The starting design was a 72-residue minibinder against an HK97 gp10 family phage protein from Hyphomicrobiales.

Starting binder: MTEEERELLRELIESGKAEYDEEKGLALVFVERRRKGRPPEPRLYIVAGEEALREVLREVIEMRKEEEEEEE

Target: MPNVLKVQGLEALNRKLARMPAAAKTQIRAALDSSADEMVSMARTLAPVLEGDLKNSIEKIDGSHELQILVRAGGGAAGLAYIAEYGHGKAAPRPFFWPAYRSLRKRIRSRLTRAINKAAKGAAK

Nothing here was measured: all structures and binding outcomes were computational predictions.

The binder's third strand ran along a target strand, with Pro42, Leu44, Ile46 and the loop residue Ala48 making backbone hydrogen bonds to target Ala73, Val71, Ile69 and Leu67, respectively. Its second strand lay against the target's helices, and its second helix rested near target His65. Each round was compared with the parent sequence, meaning the best design up to that point.

## Round 1: P42L and R43H

The P42L and R43H variant was predicted to bind better than the starting design. Leu42 kept the backbone bond to target Ala73 and the contact with Phe97, while reaching Tyr82, Glu85 and Tyr86. Binder Arg43 had sat close to the like-charged target Arg72, whereas His43 rested against that arginine and Leu70. Fuller packing and reduced repulsion probably outweighed the loss of binder Glu41's salt bridge to Arg72, though their contributions could not be separated. Both substitutions were carried forward.

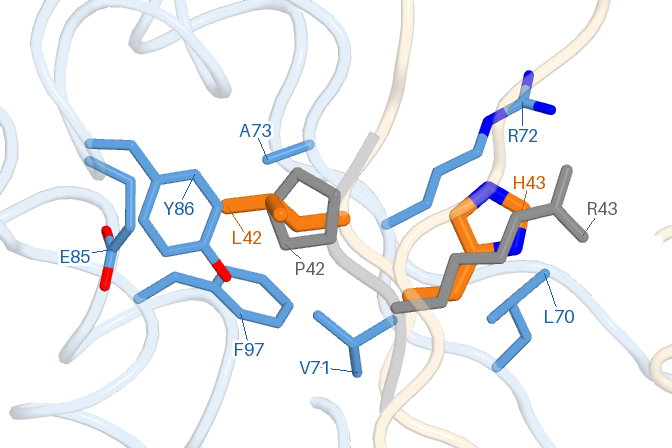
P42L and R43H near target Leu70, Arg72, Tyr86 and Phe97, with old side chains gray, new ones orange and target residues blue. Only one of the repeated predictions is pictured each time, with dashes for its possible hydrogen bonds; the description keeps to bonds found in a majority of the models.

## Round 2: E22S and A52I

Carrying E22S and A52I, the binder matched the parent sequence in predicted binding. Ser22 gained a backbone hydrogen bond to target Asn14. Ile52 still touched target His65 and Leu67, but packed against Gln68 where alanine had made a backbone hydrogen bond. Neither substitution was kept.

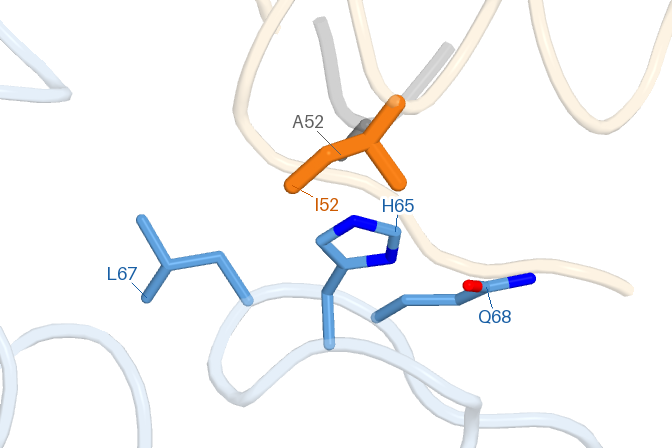
A52I beside target His65, Leu67 and Gln68.

## Round 3: G25H and L28E

With G25H and L28E, the modelled grip was about the same, and the parent sequence stayed. Position 25 made no lasting contact either way. Leu28 had lain against target Tyr101, Arg105 and Arg109; Glu28 lost Arg105 but hydrogen-bonded to Tyr101 and formed a salt bridge with Arg109. These polar partners may have repaid the cost of placing a charge there.

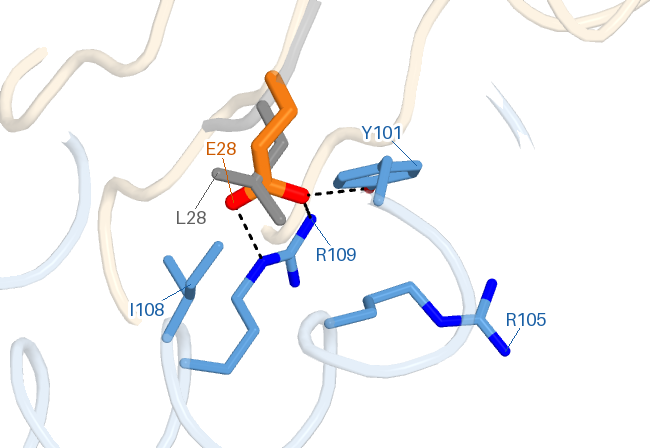
L28E among target Tyr101, Arg105, Ile108 and Arg109.

## Round 4: L26H and F30Y

The L26H and F30Y variant was predicted to bind more tightly than the parent sequence. His26 retained leucine's contacts with target Arg109 and Leu112, added Thr113 and Ile116, and hydrogen-bonded to Thr113 and the Arg109 backbone. Tyr30 kept phenylalanine's contacts with target Phe97 and Trp98 and added Tyr101. Rings with polar groups seemed to suit this partly polar helical surface, and the pair was carried forward.

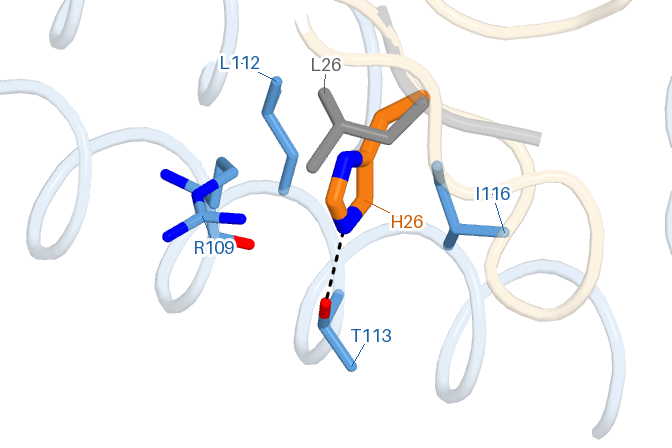
L26H against target Arg109, Leu112, Thr113 and Ile116.

## Round 5: L28S and E32D

Next came L28S and E32D, giving a far looser predicted binder in a different pose. Ser28 lost leucine's contacts and only grazed target Ile116. Glu32 had hydrogen-bonded to target Tyr86, but Asp32 lay against Trp98. Shortening both side chains may have left the second strand poorly anchored. Both were discarded.

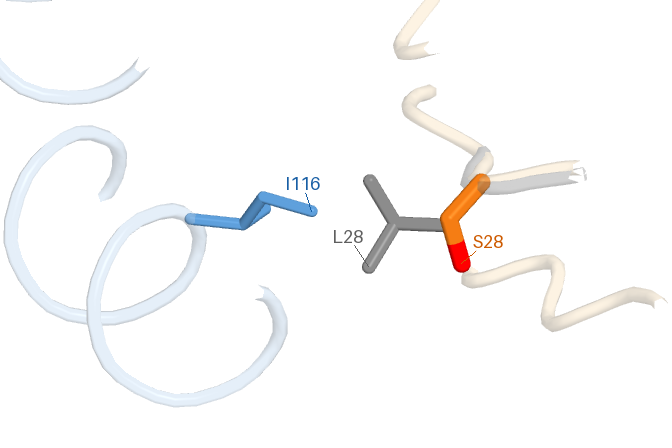
Overlay showing L28S and target Ile116.

## Round 6: K24N and V47P

Once K24N and V47P were made, the computed interaction was severely undermined, so neither was kept. The binder shifted: position 24 left target Thr113 and merely brushed Lys16, while position 47 lost Gln68. Proline lacks a backbone NH and fits poorly in most strands, so it may have distorted the pairing strand, although it was not tested alone.

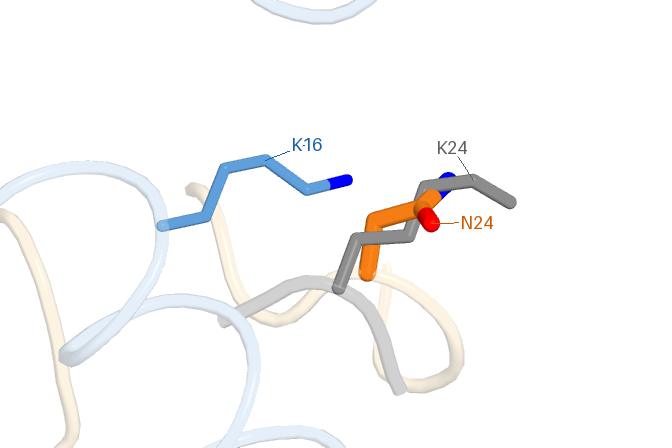
Overlay showing K24N and target Lys16.

## Round 7: L44M and E55R

Set against the parent sequence, the L44M and E55R variant was judged equivalent in predicted binding and was not adopted. Met44 reproduced leucine's contacts with target Met39, Phe97 and Tyr101 and its backbone bond to Val71, as a similarly hydrophobic residue might. Arg55, like glutamate, engaged target Ser64 and His65, suggesting little charge preference there.

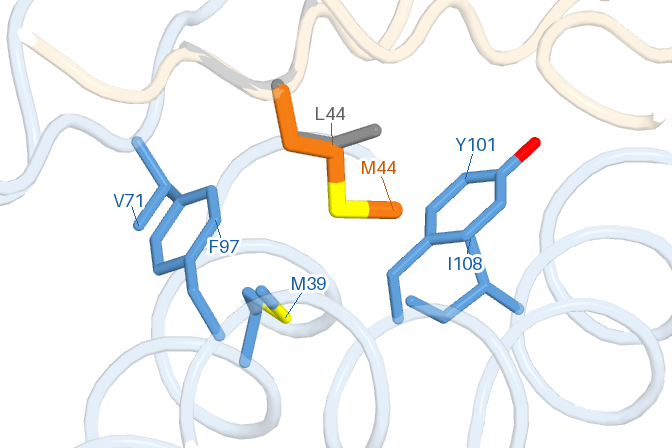
L44M among target Met39, Val71, Phe97 and Tyr101.

## Round 8: L28N and Y45H

The binder carrying L28N and Y45H fell far short of the parent sequence in predicted binding and was dropped. In its altered pose, Asn28 hydrogen-bonded to target Thr113, away from leucine's site by Tyr101. His45 hydrogen-bonded to target Gln68 but lost tyrosine's contact with Leu70. The new bonds apparently did not replace the lost packing.

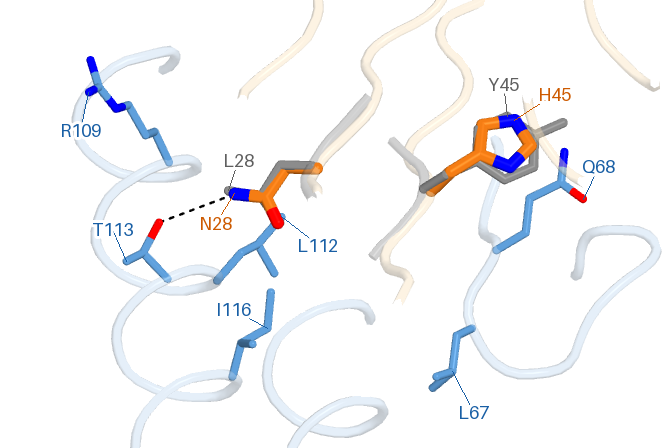
Overlay showing L28N and Y45H with target Leu67, Gln68, Arg109 and Thr113.

## Round 9: H43Y and Y45F

With H43Y and Y45F, the binder was expected to hold the target about as well, and the parent sequence remained. Tyr43 covered target Leu70 and Arg72 as histidine had, suggesting that either ring would serve. Phe45 kept tyrosine's contact with target Leu70 but lost Gln68.

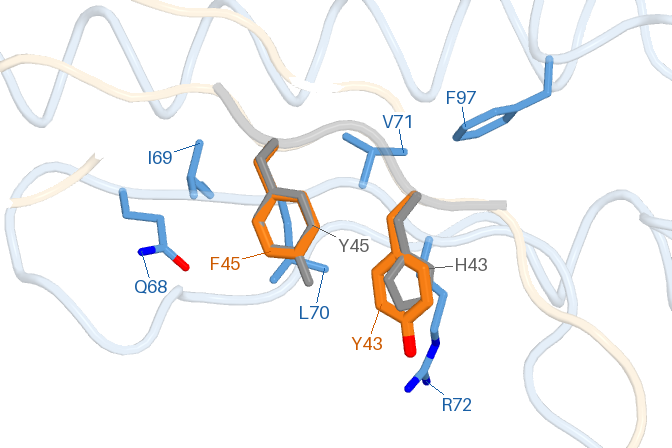
H43Y and Y45F along target Gln68, Leu70 and Arg72.

## Round 10: E22P and V47A

The E22P and V47A variant was computed to bind about as tightly as the parent sequence and was set aside. Position 22 went from brushing target Asn14 to resting on Leu10. Ala47 still reached target Gln68, so valine's branching appeared dispensable.

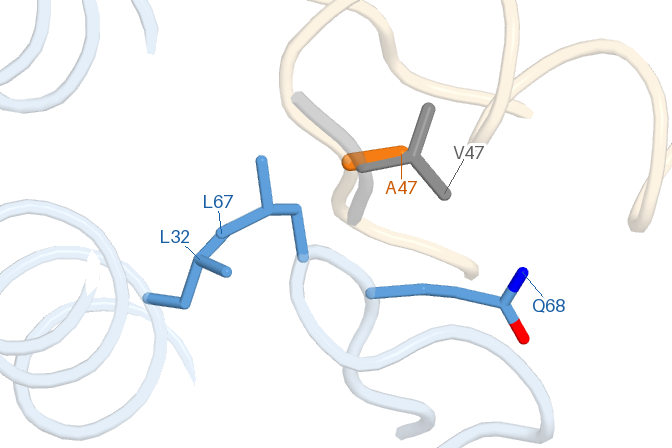
V47A near target Leu32, Leu67 and Gln68.

## Round 11: E32R and Y45L

Evaluating E32R and Y45L gave a predicted binder as tight as the parent sequence, which was retained. Arg32 hydrogen-bonded to target Tyr86 as glutamate had and also touched Tyr82, so reach may have mattered more than charge. Leu45 preserved the contacts with target Gln68 and Leu70 without an aromatic ring.

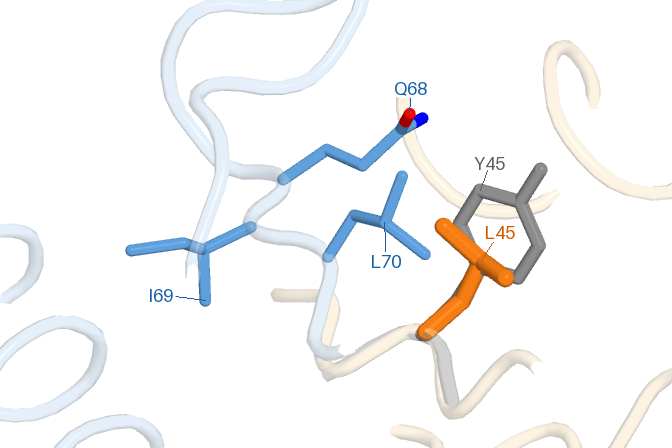
Y45L beside target Gln68, Ile69 and Leu70.

## Round 12: E19V and G49E

Once E19V and G49E were made, the predicted interaction was strengthened. Val19 gave up glutamate's salt bridges to target Arg105 and Arg109 and its hydrogen bond to Tyr101, packing against both arginines instead. Gly49 had only skimmed target Asn14 and Leu17, whereas Glu49 settled against His65 and Leu67. Exposed salt bridges often contribute little because water competes for the charges, so the added packing may have been worth more. Both substitutions were carried forward, with the credit unresolved.

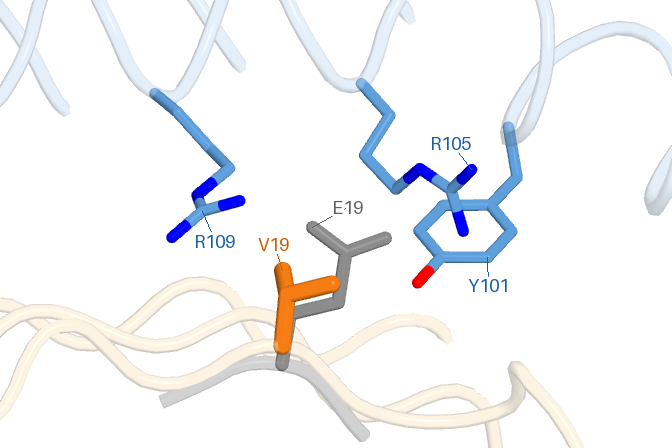
E19V near target Tyr101, Arg105 and Arg109.

## Round 13: L44K and I46T

The L44K and I46T variant was judged far worse in predicted binding and was rejected. It could not be placed reliably, so its contacts were unknown. In the parent sequence, Leu44 lay among target Met39, Phe97 and Tyr101, and Ile46 among Leu32, Ser35, Ala36 and Ile69. Burying a charge and a hydroxyl in these largely nonpolar sites was probably too costly.

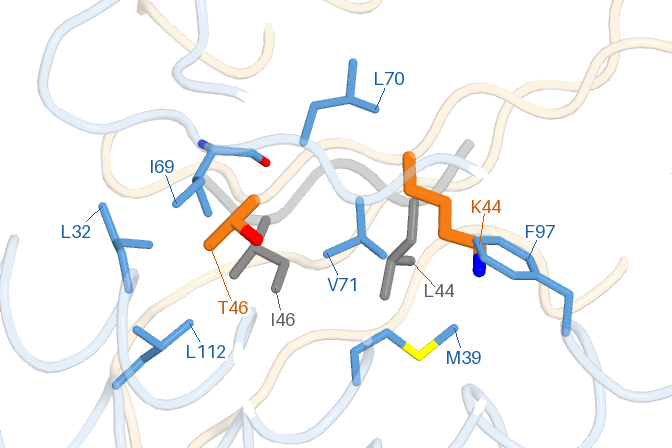
Overlay showing L44K and I46T with target Leu32, Met39, Ile69 and Phe97.

## Round 14: P39L and I46V

Carrying P39L and I46V, the binder greatly underperformed the parent sequence in modelled binding and was discarded. The pose changed, with Val46 making its backbone bond to target Leu67 instead of Ile69 and touching Ile28, Leu32 and Ile116. Position 39 moved from target Ala77 to Arg72, Ala73 and Gly74. The strand pairing appeared to have slipped by two residues.

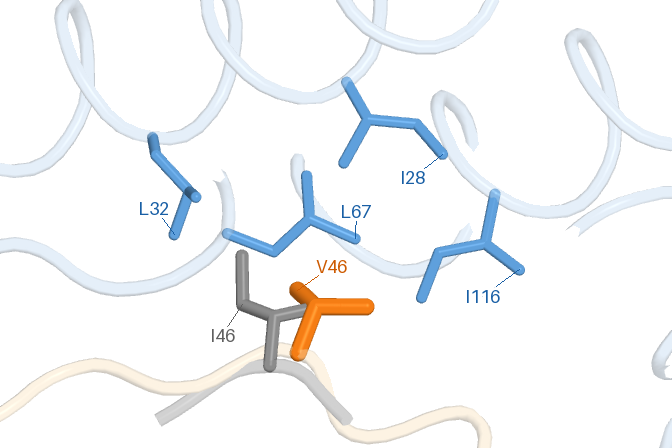
Overlay showing I46V with target Ile28, Leu32, Leu67 and Ile116.

## Round 15: A48Q and E49R

With A48Q and E49R, the predicted grip was far weaker, and neither was kept. Ala48 had touched target Leu32 and bonded to the Leu67 backbone; in the new pose, Gln48 lay against Leu17 and Met20. Arg49 lost glutamate's contacts with target His65 and Leu67. Crowding at 48, charge reversal at 49, or both may have displaced the loop.

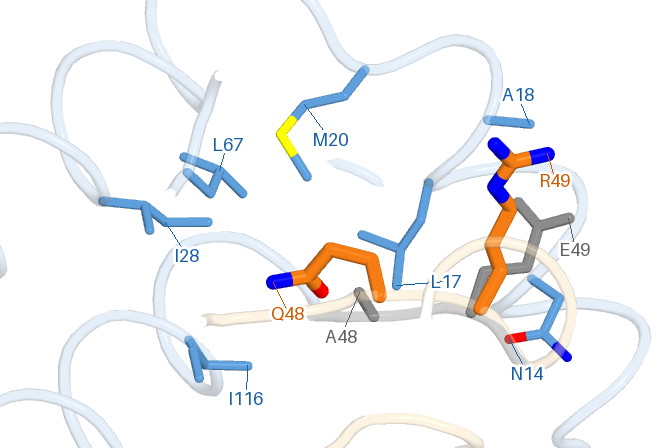
Overlay showing A48Q and E49R with target Leu17, Met20 and Leu67.

## Round 16: R34F and Y45L

The R34F and Y45L variant was predicted to bind less tightly than the parent sequence and was dropped. Phe34 packed against target Tyr82, which arginine had only grazed, while binder Leu42 lost that contact. Leu45 held target Leu70 but not Gln68. Because Y45L was tolerated in round 11, suspicion fell on Phe34 competing for Tyr82, although the sequence background differed.

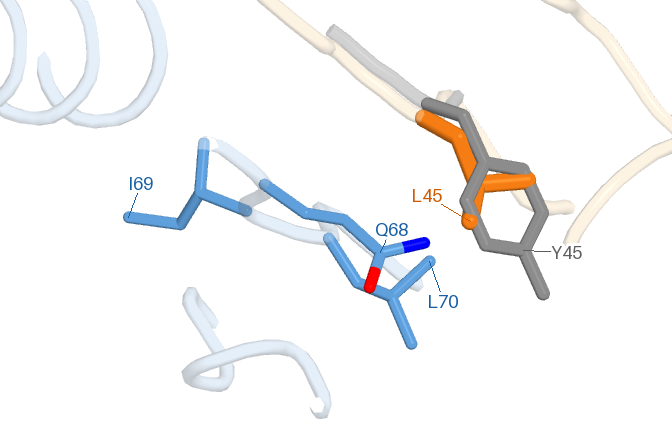
Y45L alongside target Gln68, Ile69 and Leu70.

## Round 17: I46V and A52R

Combining I46V and A52R gave a looser predicted binder, which was not retained. Arg52 stayed with alanine's partners, target His65 and Gln68, but the pose changed and Val46 again bonded to target Leu67 in place of Ile69. The same slip with different companion substitutions suggested that isoleucine's extra carbon helped keep the strands aligned.

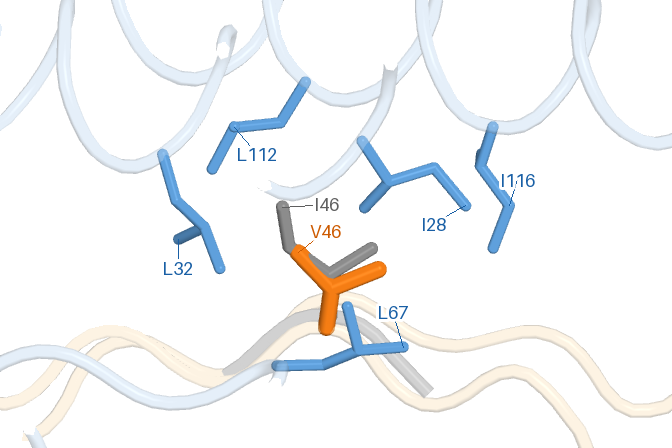
Overlay showing I46V with target Ile28, Leu32, Leu67 and Leu112.

## Round 18: E41D and V56M

Once E41D and V56M were made, the computed interaction weakened, and the parent sequence stood. Asp41 kept target Gly74 and added Arg72, while Met56, like valine, scarcely reached Gln68. Neighbouring binder Leu42 lost target Tyr82 and Tyr86, a possible cause, since the substituted residues' own contacts did not explain the decline.

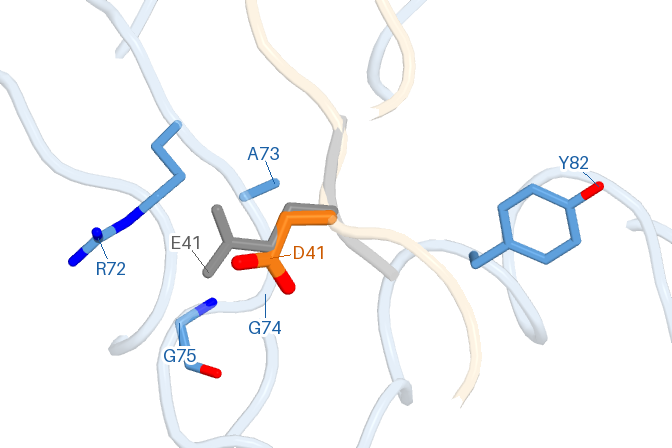
E41D near target Arg72, Gly74 and Tyr82.

## The resulting design

The best design came from round 12 and was predicted to bind far better than the start, with a confidently modelled interface. It carried E19V, L26H, F30Y, P42L, R43H and G49E.

Final binder: MTEEERELLRELIESGKAVYDEEKGHALVYVERRRKGRPPELHLYIVAEEEALREVLREVIEMRKEEEEEEE

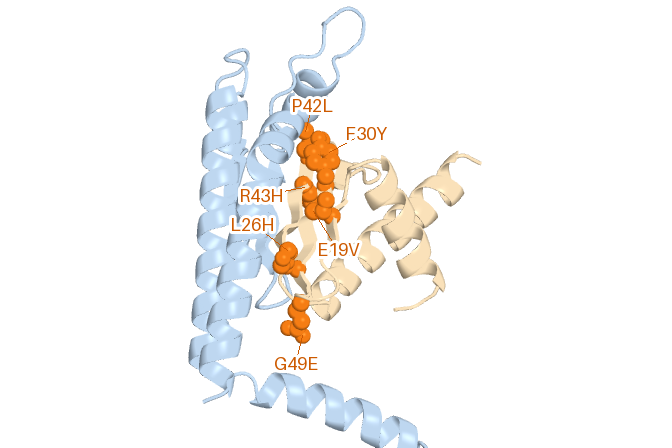
The final complex, with the target pale blue, the binder pale orange and side chains changed from the start as orange spheres.

## What this target wants

The predictions favored a binder strand paired with the target from Leu67 to Ala73 and anchored by nonpolar side chains: leucine at binder position 42, leucine or methionine at 44, isoleucine at 46 and a small alanine at 48. On that strand's other face, they favored histidine or tyrosine at 43, beside target Arg72, and a residue at 45 able to cover target Leu70.

Against the target's helices, they favored binder His26 together with Tyr30, and side chains with enough reach at 28 (leucine or glutamate) and 32 (glutamate or arginine). Binder Val19 and Glu49 were favored as a pair at the edges.

The changes to avoid, each seen only alongside another substitution, were serine or asparagine at 28, lysine at 44, threonine or valine at 46, proline at 47, and glutamine at 48 with arginine at 49. Every variant that shifted out of the original pose was predicted to bind worse, whatever new contacts it found.